The most distinctive residue at this site on Acinetobacter thioredoxin is an exposed tryptophan just ahead of the active-site cysteines. The binder is a nanobody. All structures and binding effects here come from computation, with nothing measured.

Target: MSSQILNLSTDSFDQYVSKDSNIVLLDIWAEWCGPCKQLSPILDEVAELYLDEVKVYKVNADQNQDITEKLKVRGLPTLLVMVNGEEKERILGLTSKTRICQVLDQHLEG

Starting nanobody: EVQLVESGGGVVQPGGSLRLSCVASRITSLSEYMAWYRQTPGNQRDWLATISLDGSPYYADSVKGRFTVSRDNAKNTVYLQMNSLRPEDTALYYCRDWSRGYWGQGTLVTVSS

Co-folded model of the target and the binder:
């Protein structure tokens, strides 16, 4: 079973990230980012593991320039852990499933 | 202050070609990722191509096979060769230093018969 991670846009960002009380994991990516492609299957696994606890979304940096500028994203991939629209964690570069899960678990346990 | 200056825009007939240049000044070297975008009125900038420091190019599907991006690191210049131009390619074309987050002022390309 493959995960279908939604790509957000400038228009939908606030609805899914700012107004949702769930923990949101954002993957900032671009078509030309090789490590972003390597991270994608890892995120599919994370989305499955945290179904109903964490919402996983993607944002294309080239299509959503306002979002990436506001968030000050200067390198890819970048993972952001957001709660009620507030950034709680940031992971720069390709990372492991284990590291992502450790970061998410800290925010689920409170 | 870093400045990106695009040039080479103009008016061309459908099927024609243009070569755009982007010269970076007030820096010693181009960044890792340099990119081209275009913009039509009322719309955000559309990504077209990115070229990495090692010369590896990446293209949006809409321009793949027709546009070629290249860079000359010694001259701090990025190029966009545009072939088989169509009326829908009419736009303001921007160079971006993606890694530093800087934009050029744009050069206008008009494709019309």
């Amino acid at each position: 079973m493959s995960s279908q991670i939604l790509n957000l846009s400038t228009d939908s960002f606030d609805q899914y990230v700012s107004k949702d009380s769930n923990i949101v994991l954002l993957d900032i990516w671009a078509e030309w980012c090789g490590p972003c492609k390597q991270l994608s299957p890892i995120l599919d696994e994370v989305a499955e593991l945290y179904l109903d606890e964490v919402k996983v979304y993607k944002v294309n940096a080239d299509q959503n320039q306002d979002i990436t500028e506001k968030l000050k994203v200067r390198g890819l991939p970048t993972l952001l852990v957001m709660v009620n629209g507030e950034e709680k964690e940031r992971i720069l570069g390709l990372t492991s499933k284990t590291r992502i899960c450790q970061v998410l678990d800290q925010h689920l346990e409170g | 202050e870093v400045q990106l200056v695009e040039s080479g825009g103009g008016v061309v007939q459908p099927g024609g070609s243009l070569r755009l240049s982007c010269v970076a000044s007030r820096i010693t070297s181009l960044s890792e990722y340099m990119a081209w975008y275009r913009q039509t009125p009322g719309n955000q900038r559309d990504w077209l191509a990115t070229i990495s420091l090692d010369g590896s190019p990446y293209y949006a599907d809409s321009v793949k096979g027709r546009f070629t991006v290249s860079r000359d690191n010694a001259k701090n210049t990025v190029y966009l060769q545009m072939n088989s131009l169509r009326p829908e390619d009419t736009a303001l074309y921007y160079c971006r230093d993606w890694s530093r987050g800087y934009w050029g002022q744009g050069t206008l390309v008009t494709v019309s018969s």

Numbering runs sequentially along each chain rather than by an antibody scheme. At the start, binder Tyr33, Trp47, Thr50, Tyr58 and Trp98 surround target Trp32, while binder Tyr37 and Trp98 hydrogen-bond to target Asp62. Each design is made from the best one so far, called the parent.

## Design 1: S29F+L53I+Y58H

Binder Tyr58 in CDR2 rests against target Trp32, while Ser29 (CDR1) and Leu53 (CDR2) make no lasting contact. Judged against the parent, these mutations confer essentially no change in predicted binding. His58 still meets Trp32, so a smaller ring seems adequate, although binder Thr50 and Trp98 lose their hydrogen bonds. The parent stays.

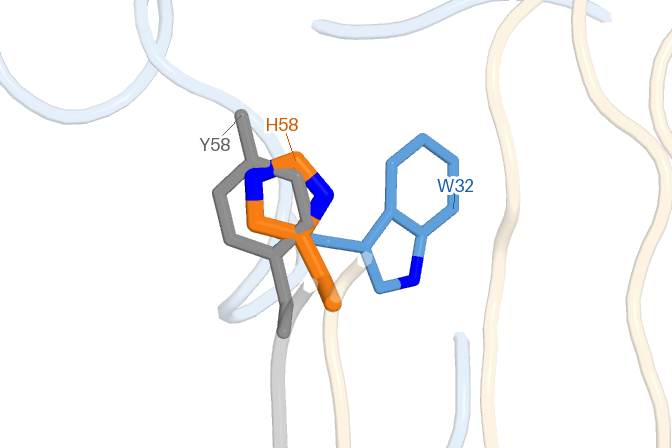
Y58H beside target Trp32, with the old side chain gray, the new one orange and the target blue. Here and below, any dashes link polar atoms that lie close in one sampled model; the text counts only contacts that most of the models share.

## Design 2: T50R+R96Y

Binder Thr50 in CDR2 touches and hydrogen-bonds to target Trp32, and Arg96 in CDR3 grazes target Asp62 and Glu69. What happens to modelled binding is that it drops sharply. No reliable pose emerges. Arginine may be too long to fit beside Trp32, but either mutation could be responsible.

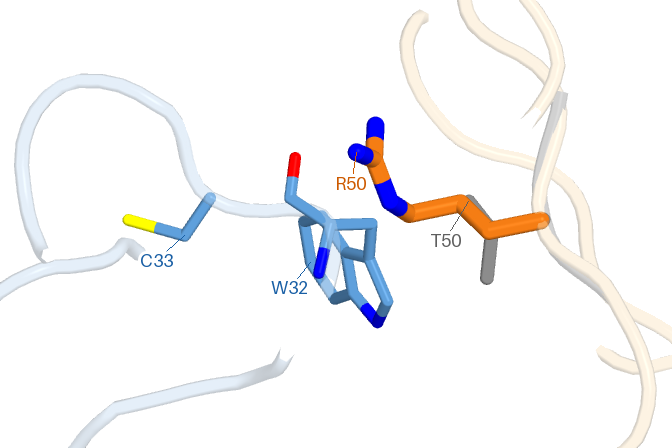
T50R laid onto the parent's pose, near target Trp32 and Cys33.

## Design 3: S29F+P57A+Y58H

Of these binder residues, only Tyr58 steadily touches the target, at Trp32; Pro57 is its CDR2 neighbour. As far as predicted binding goes, the combination is neutral and is not kept. His58 again preserves the contact. Binder Trp98 again loses its hydrogen bond to target Asp62, suggesting that bond is dispensable.

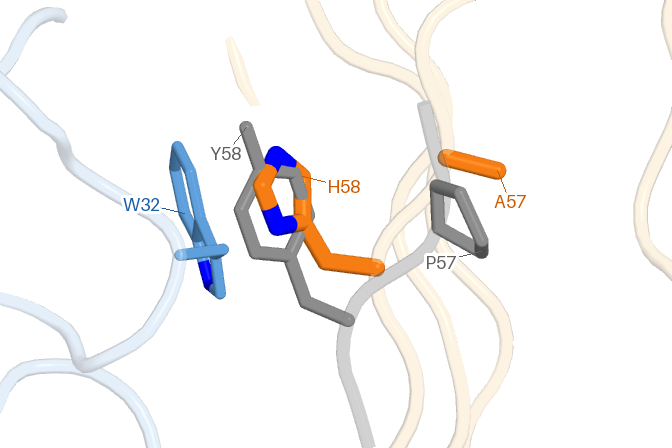
Y58H and P57A with target Trp32.

## Design 4: Y33S+T50K

Binder Tyr33 in CDR1 and Thr50 both lie against target Trp32. Under this variant, interaction with the target is predicted to be disfavoured. The complex is too uncertain to read contacts from. Losing a ring, crowding a charge against the indole, or both could account for it.

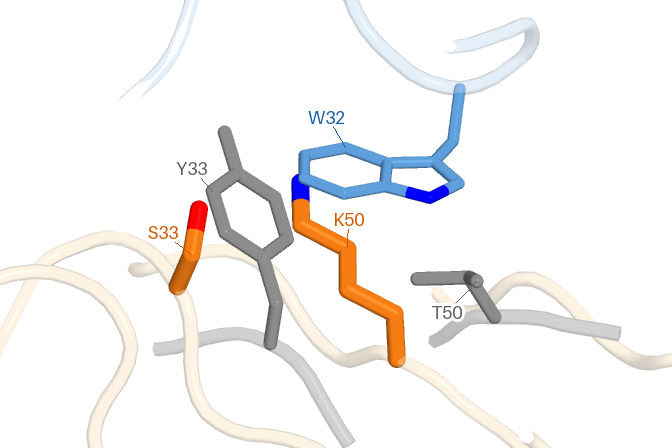
T50K and Y33S around target Trp32.

## Design 5: Y33R+S99I

Binder Tyr33 contacts target Trp32, while Ser99 in CDR3 only brushes target Arg74. With these mutations, the binder is expected to bind less tightly. It has no dependable placement, so the cause is open: possibly the charge beside Trp32, possibly a branched side chain in CDR3.

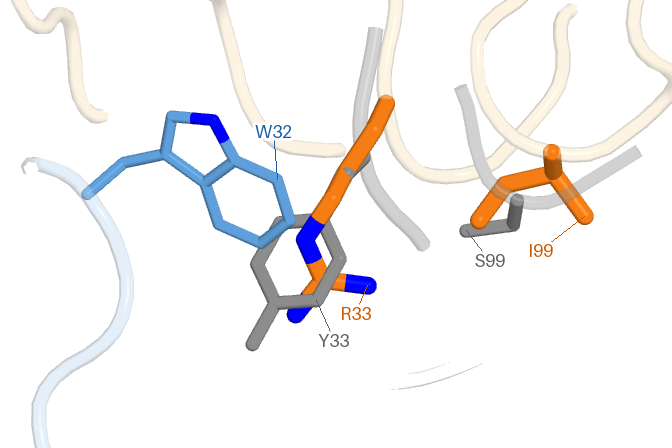
Y33R and S99I, shown with target Trp32.

## Design 6: Y33N

Binder Tyr33 alone changes, trading its ring against target Trp32 for a small amide. Per the model, Y33N probably leaves recognition of the target intact. Asn33 still touches Trp32, and the backbone of binder Arg100 gains a hydrogen bond to target Arg74. A ring seems optional here, but without an improvement the parent keeps tyrosine.

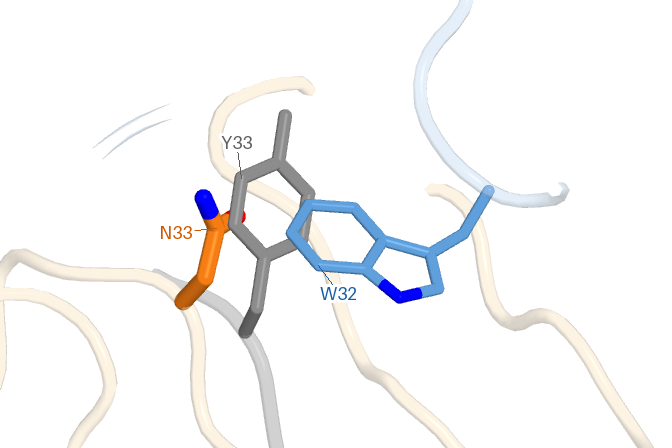
Y33N next to target Trp32.

## Design 7: Y33K+R96E+S99A

Binder Tyr33 sits on target Trp32, Arg96 skims target Asp62 and Glu69, and Ser99 skims target Arg74. Judged against the parent, this set confers greatly diminished predicted binding. No convincing complex forms. Glu96 might be repelled by the two target acids, and Lys33 may suit the indole poorly.

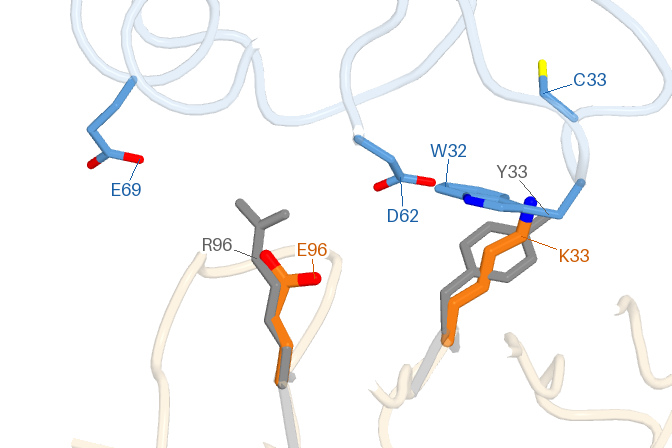
Y33K and R96E overlaid on the parent's pose, with target Trp32, Cys33, Asp62 and Glu69.

## Design 8: Y33K+Y58G+S99T

Both binder tyrosines flank target Trp32, and Ser99 lightly touches target Arg74. Computed binding goes down steeply. The pose is unresolved, but removing two rings at once plausibly dismantles much of the cradle around Trp32, especially as glycine offers no replacement side chain.

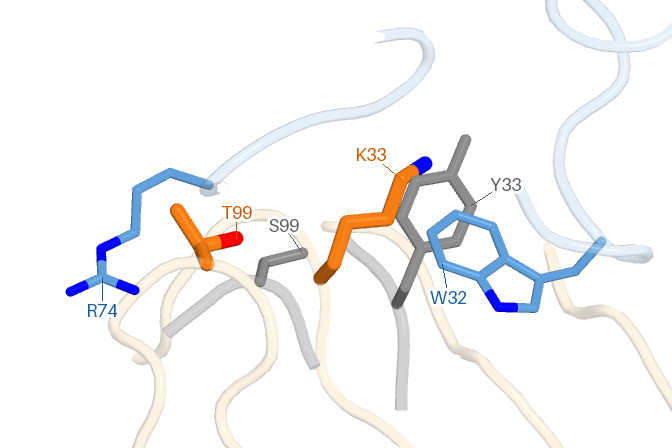
Y33K and S99T with target Trp32 and Arg74.

## Design 9: R96K+S99G

These binder CDR3 residues make only glancing contacts, Arg96 with target Asp62 and Glu69, and Ser99 with target Arg74. As far as predicted binding goes, the pair is beneficial, and this becomes the parent. Lys96 has no persistent contact, Gly99 still grazes Arg74, and binder Trp98 loses its hydrogen bond to Asp62. The contacts don't explain the gain, though glycine may let the loop settle more comfortably.

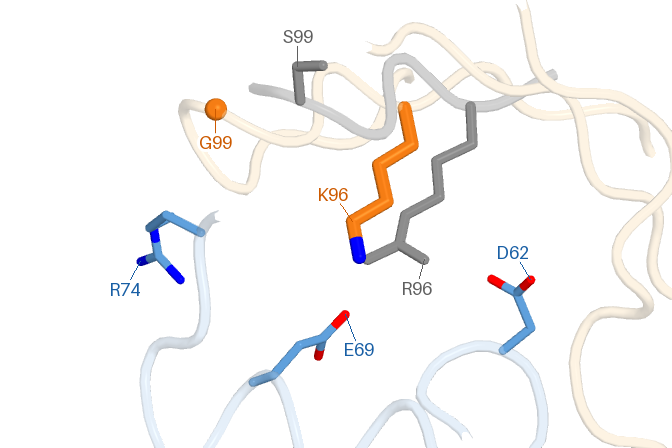
S99G and R96K near target Asp62, Glu69 and Arg74.

## Design 10: Y58K

The ring of binder Tyr58, against target Trp32, gives way to a flexible, positively charged chain. Under Y58K, the modelled interaction is favoured, and the mutation is carried forward. Lys58 also lies against Trp32. Its methylenes may cover the indole while its amine makes a cation–π interaction, which would fit histidine merely holding level earlier.

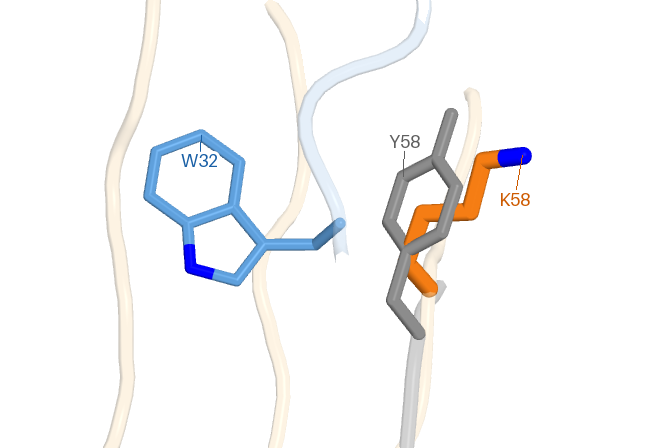
Y58K alongside target Trp32.

## Design 11: W98F+G99S+G101L

In the binder's CDR3, Trp98 spans target Trp32, Ala61 and Leu76. In this parent, Gly99 shares a backbone-to-backbone hydrogen bond with target Arg74, which Gly101 brushes. With these mutations, the binder is expected to bind far less tightly. No trustworthy pose remains. Phenylalanine may underfill the tryptophan's space, and replacing both glycines may strain the loop.

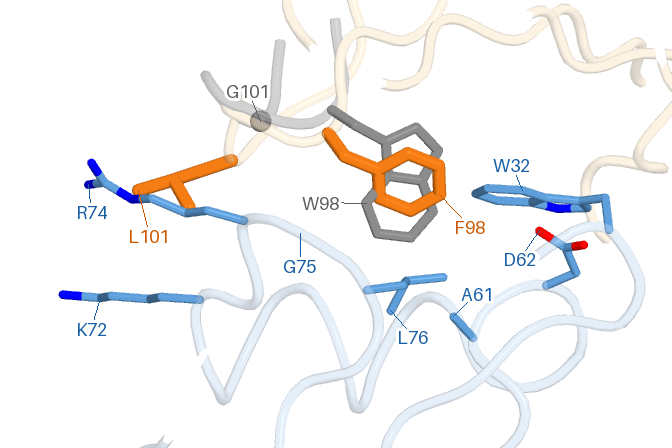
W98F and G101L amid target residues including Trp32, Ala61, Arg74 and Leu76.

## Design 12: G101D

Binder Gly101 only just reaches target Arg74. Per the model, G101D probably impairs recognition of the target. Asp101 grazes target Glu69, Lys72, Val73 and Arg74 without forming a salt bridge, and binder Gly99 loses its backbone bond to Arg74. The added side chain likely displaces the loop, despite a charge that looks complementary.

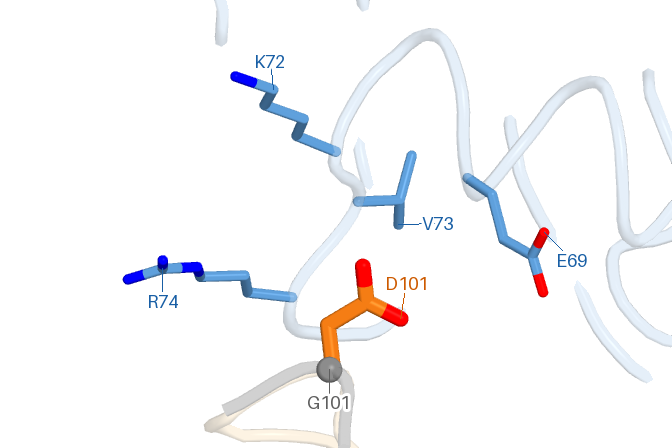
G101D with target Glu69, Lys72, Val73 and Arg74.

## Design 13: Y33E+W98M+G99W

Binder Tyr33 and Trp98 both contact target Trp32, Trp98 also reaches target Ala61 and Leu76, and Gly99 bonds to the backbone of target Arg74. Judged against the parent, the trio confers much weaker computed binding. Its placement is uncertain. An acid by the indole, a lost central ring and a bulky residue in the loop could each contribute.

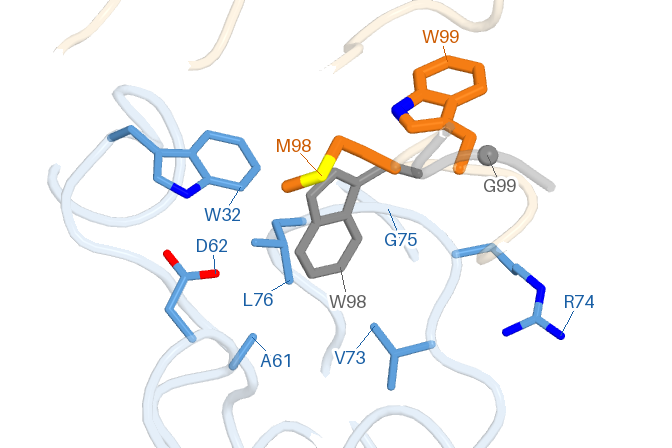
W98M and G99W superimposed on the parent's pose, with target residues including Trp32, Ala61, Arg74 and Leu76.

## Design 14: G99R+G101R

Both binder glycines face target Arg74, Gly99 through its backbone bond and Gly101 more loosely. What happens to predicted binding is that it falls a long way. Arg99 still makes a backbone hydrogen bond to Arg74, but Arg101 presses against that residue, putting like charges together. Repulsion is a likely cause, perhaps along with lost glycine flexibility.

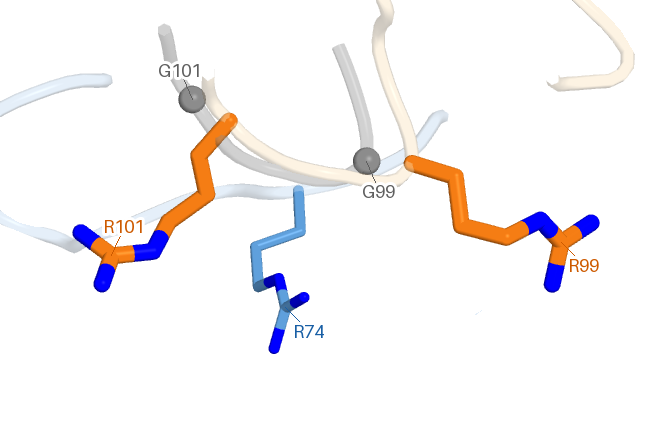
G101R and G99R beside target Arg74.

## Design 15: L53R+S56T+R100S

Binder Leu53 and Ser56 in CDR2 have no regular target contact, and Arg100 in CDR3 grazes target Arg74. As far as modelled binding goes, the set is beneficial, and all three are kept. Arg53 and Thr56 stay off the target, while Ser100 still grazes Arg74. Removing a positive charge near Arg74 may help, but the contacts single out no mutation.

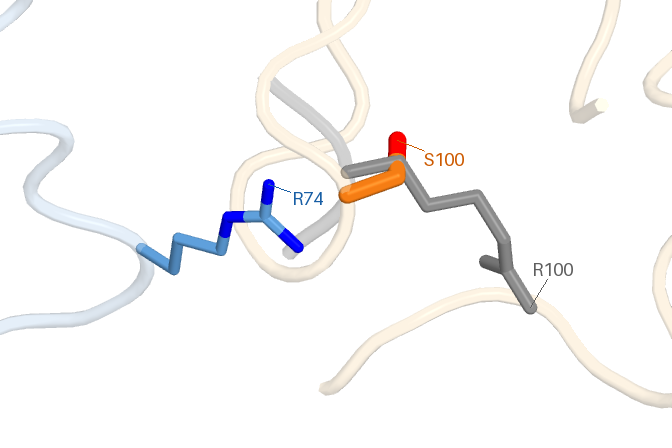
R100S near target Arg74.

## Design 16: Y33D

Binder Tyr33, still against target Trp32, becomes a short acid. Under Y33D, interaction with the target is predicted to be strongly disfavoured. Asp33 hardly reaches Trp32, and a new backbone bond between binder Trp98 and target Gly75 does not compensate. Since similarly sized asparagine is tolerated in an earlier parent, the charge is the likely problem, as a carboxylate is costly to shield from water.

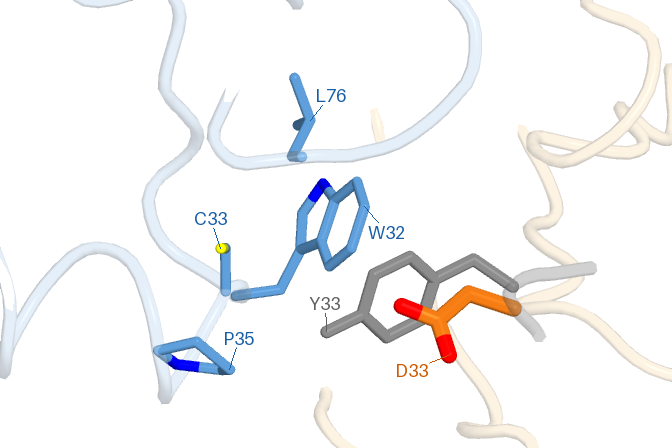
Y33D with target Trp32, Cys33, Pro35 and Leu76.

## What this target wants

The best overall is design 15, which carries L53R+S56T+Y58K+R96K+S99G+R100S. It has a confidently modelled interface and is predicted to bind far better than the start.

Final nanobody: EVQLVESGGGVVQPGGSLRLSCVASRITSLSEYMAWYRQTPGNQRDWLATISRDGTPKYADSVKGRFTVSRDNAKNTVYLQMNSLRPEDTALYYCKDWGSGYWGQGTLVTVSS

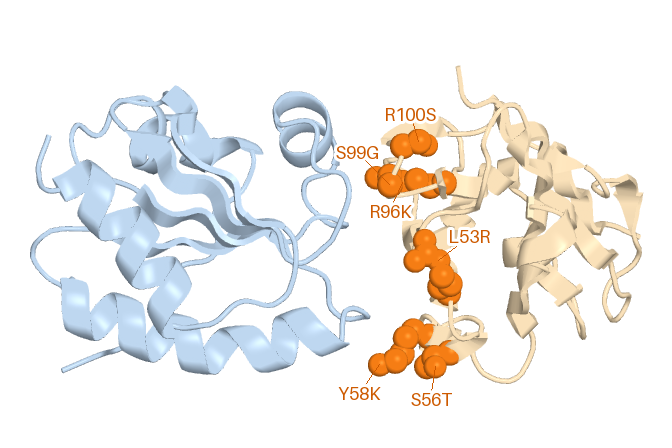
The final complex, with the target pale blue, the binder pale orange and side chains that differ from the start as orange spheres.

The predictions favour enclosing target Trp32 with binder positions 33, 47, 50, 58 and 98. Position 33 takes tyrosine or asparagine, and lysine does best at 58. Thr50 and Trp98, which also reaches target Ala61 and Leu76, look worth keeping, although they are only ever replaced alongside other mutations.

The binder's framework supplies the polar contacts, none of them probed by mutation. Tyr37 and Gln44 hydrogen-bond to target Asp62, the Arg45 backbone bonds to target Gln65, and target Glu69 takes a salt bridge from Arg45 and a hydrogen bond from Trp103.

Facing target Arg74, the predictions favour small CDR3 residues, with glycine at 99 and 101 and serine at 100 in the best design. They argue against aspartate at 33 or 101 and, less certainly because the mutations come in groups, against other charges at 33, long basic side chains at 50, and bulk or positive charge at 99 and 101.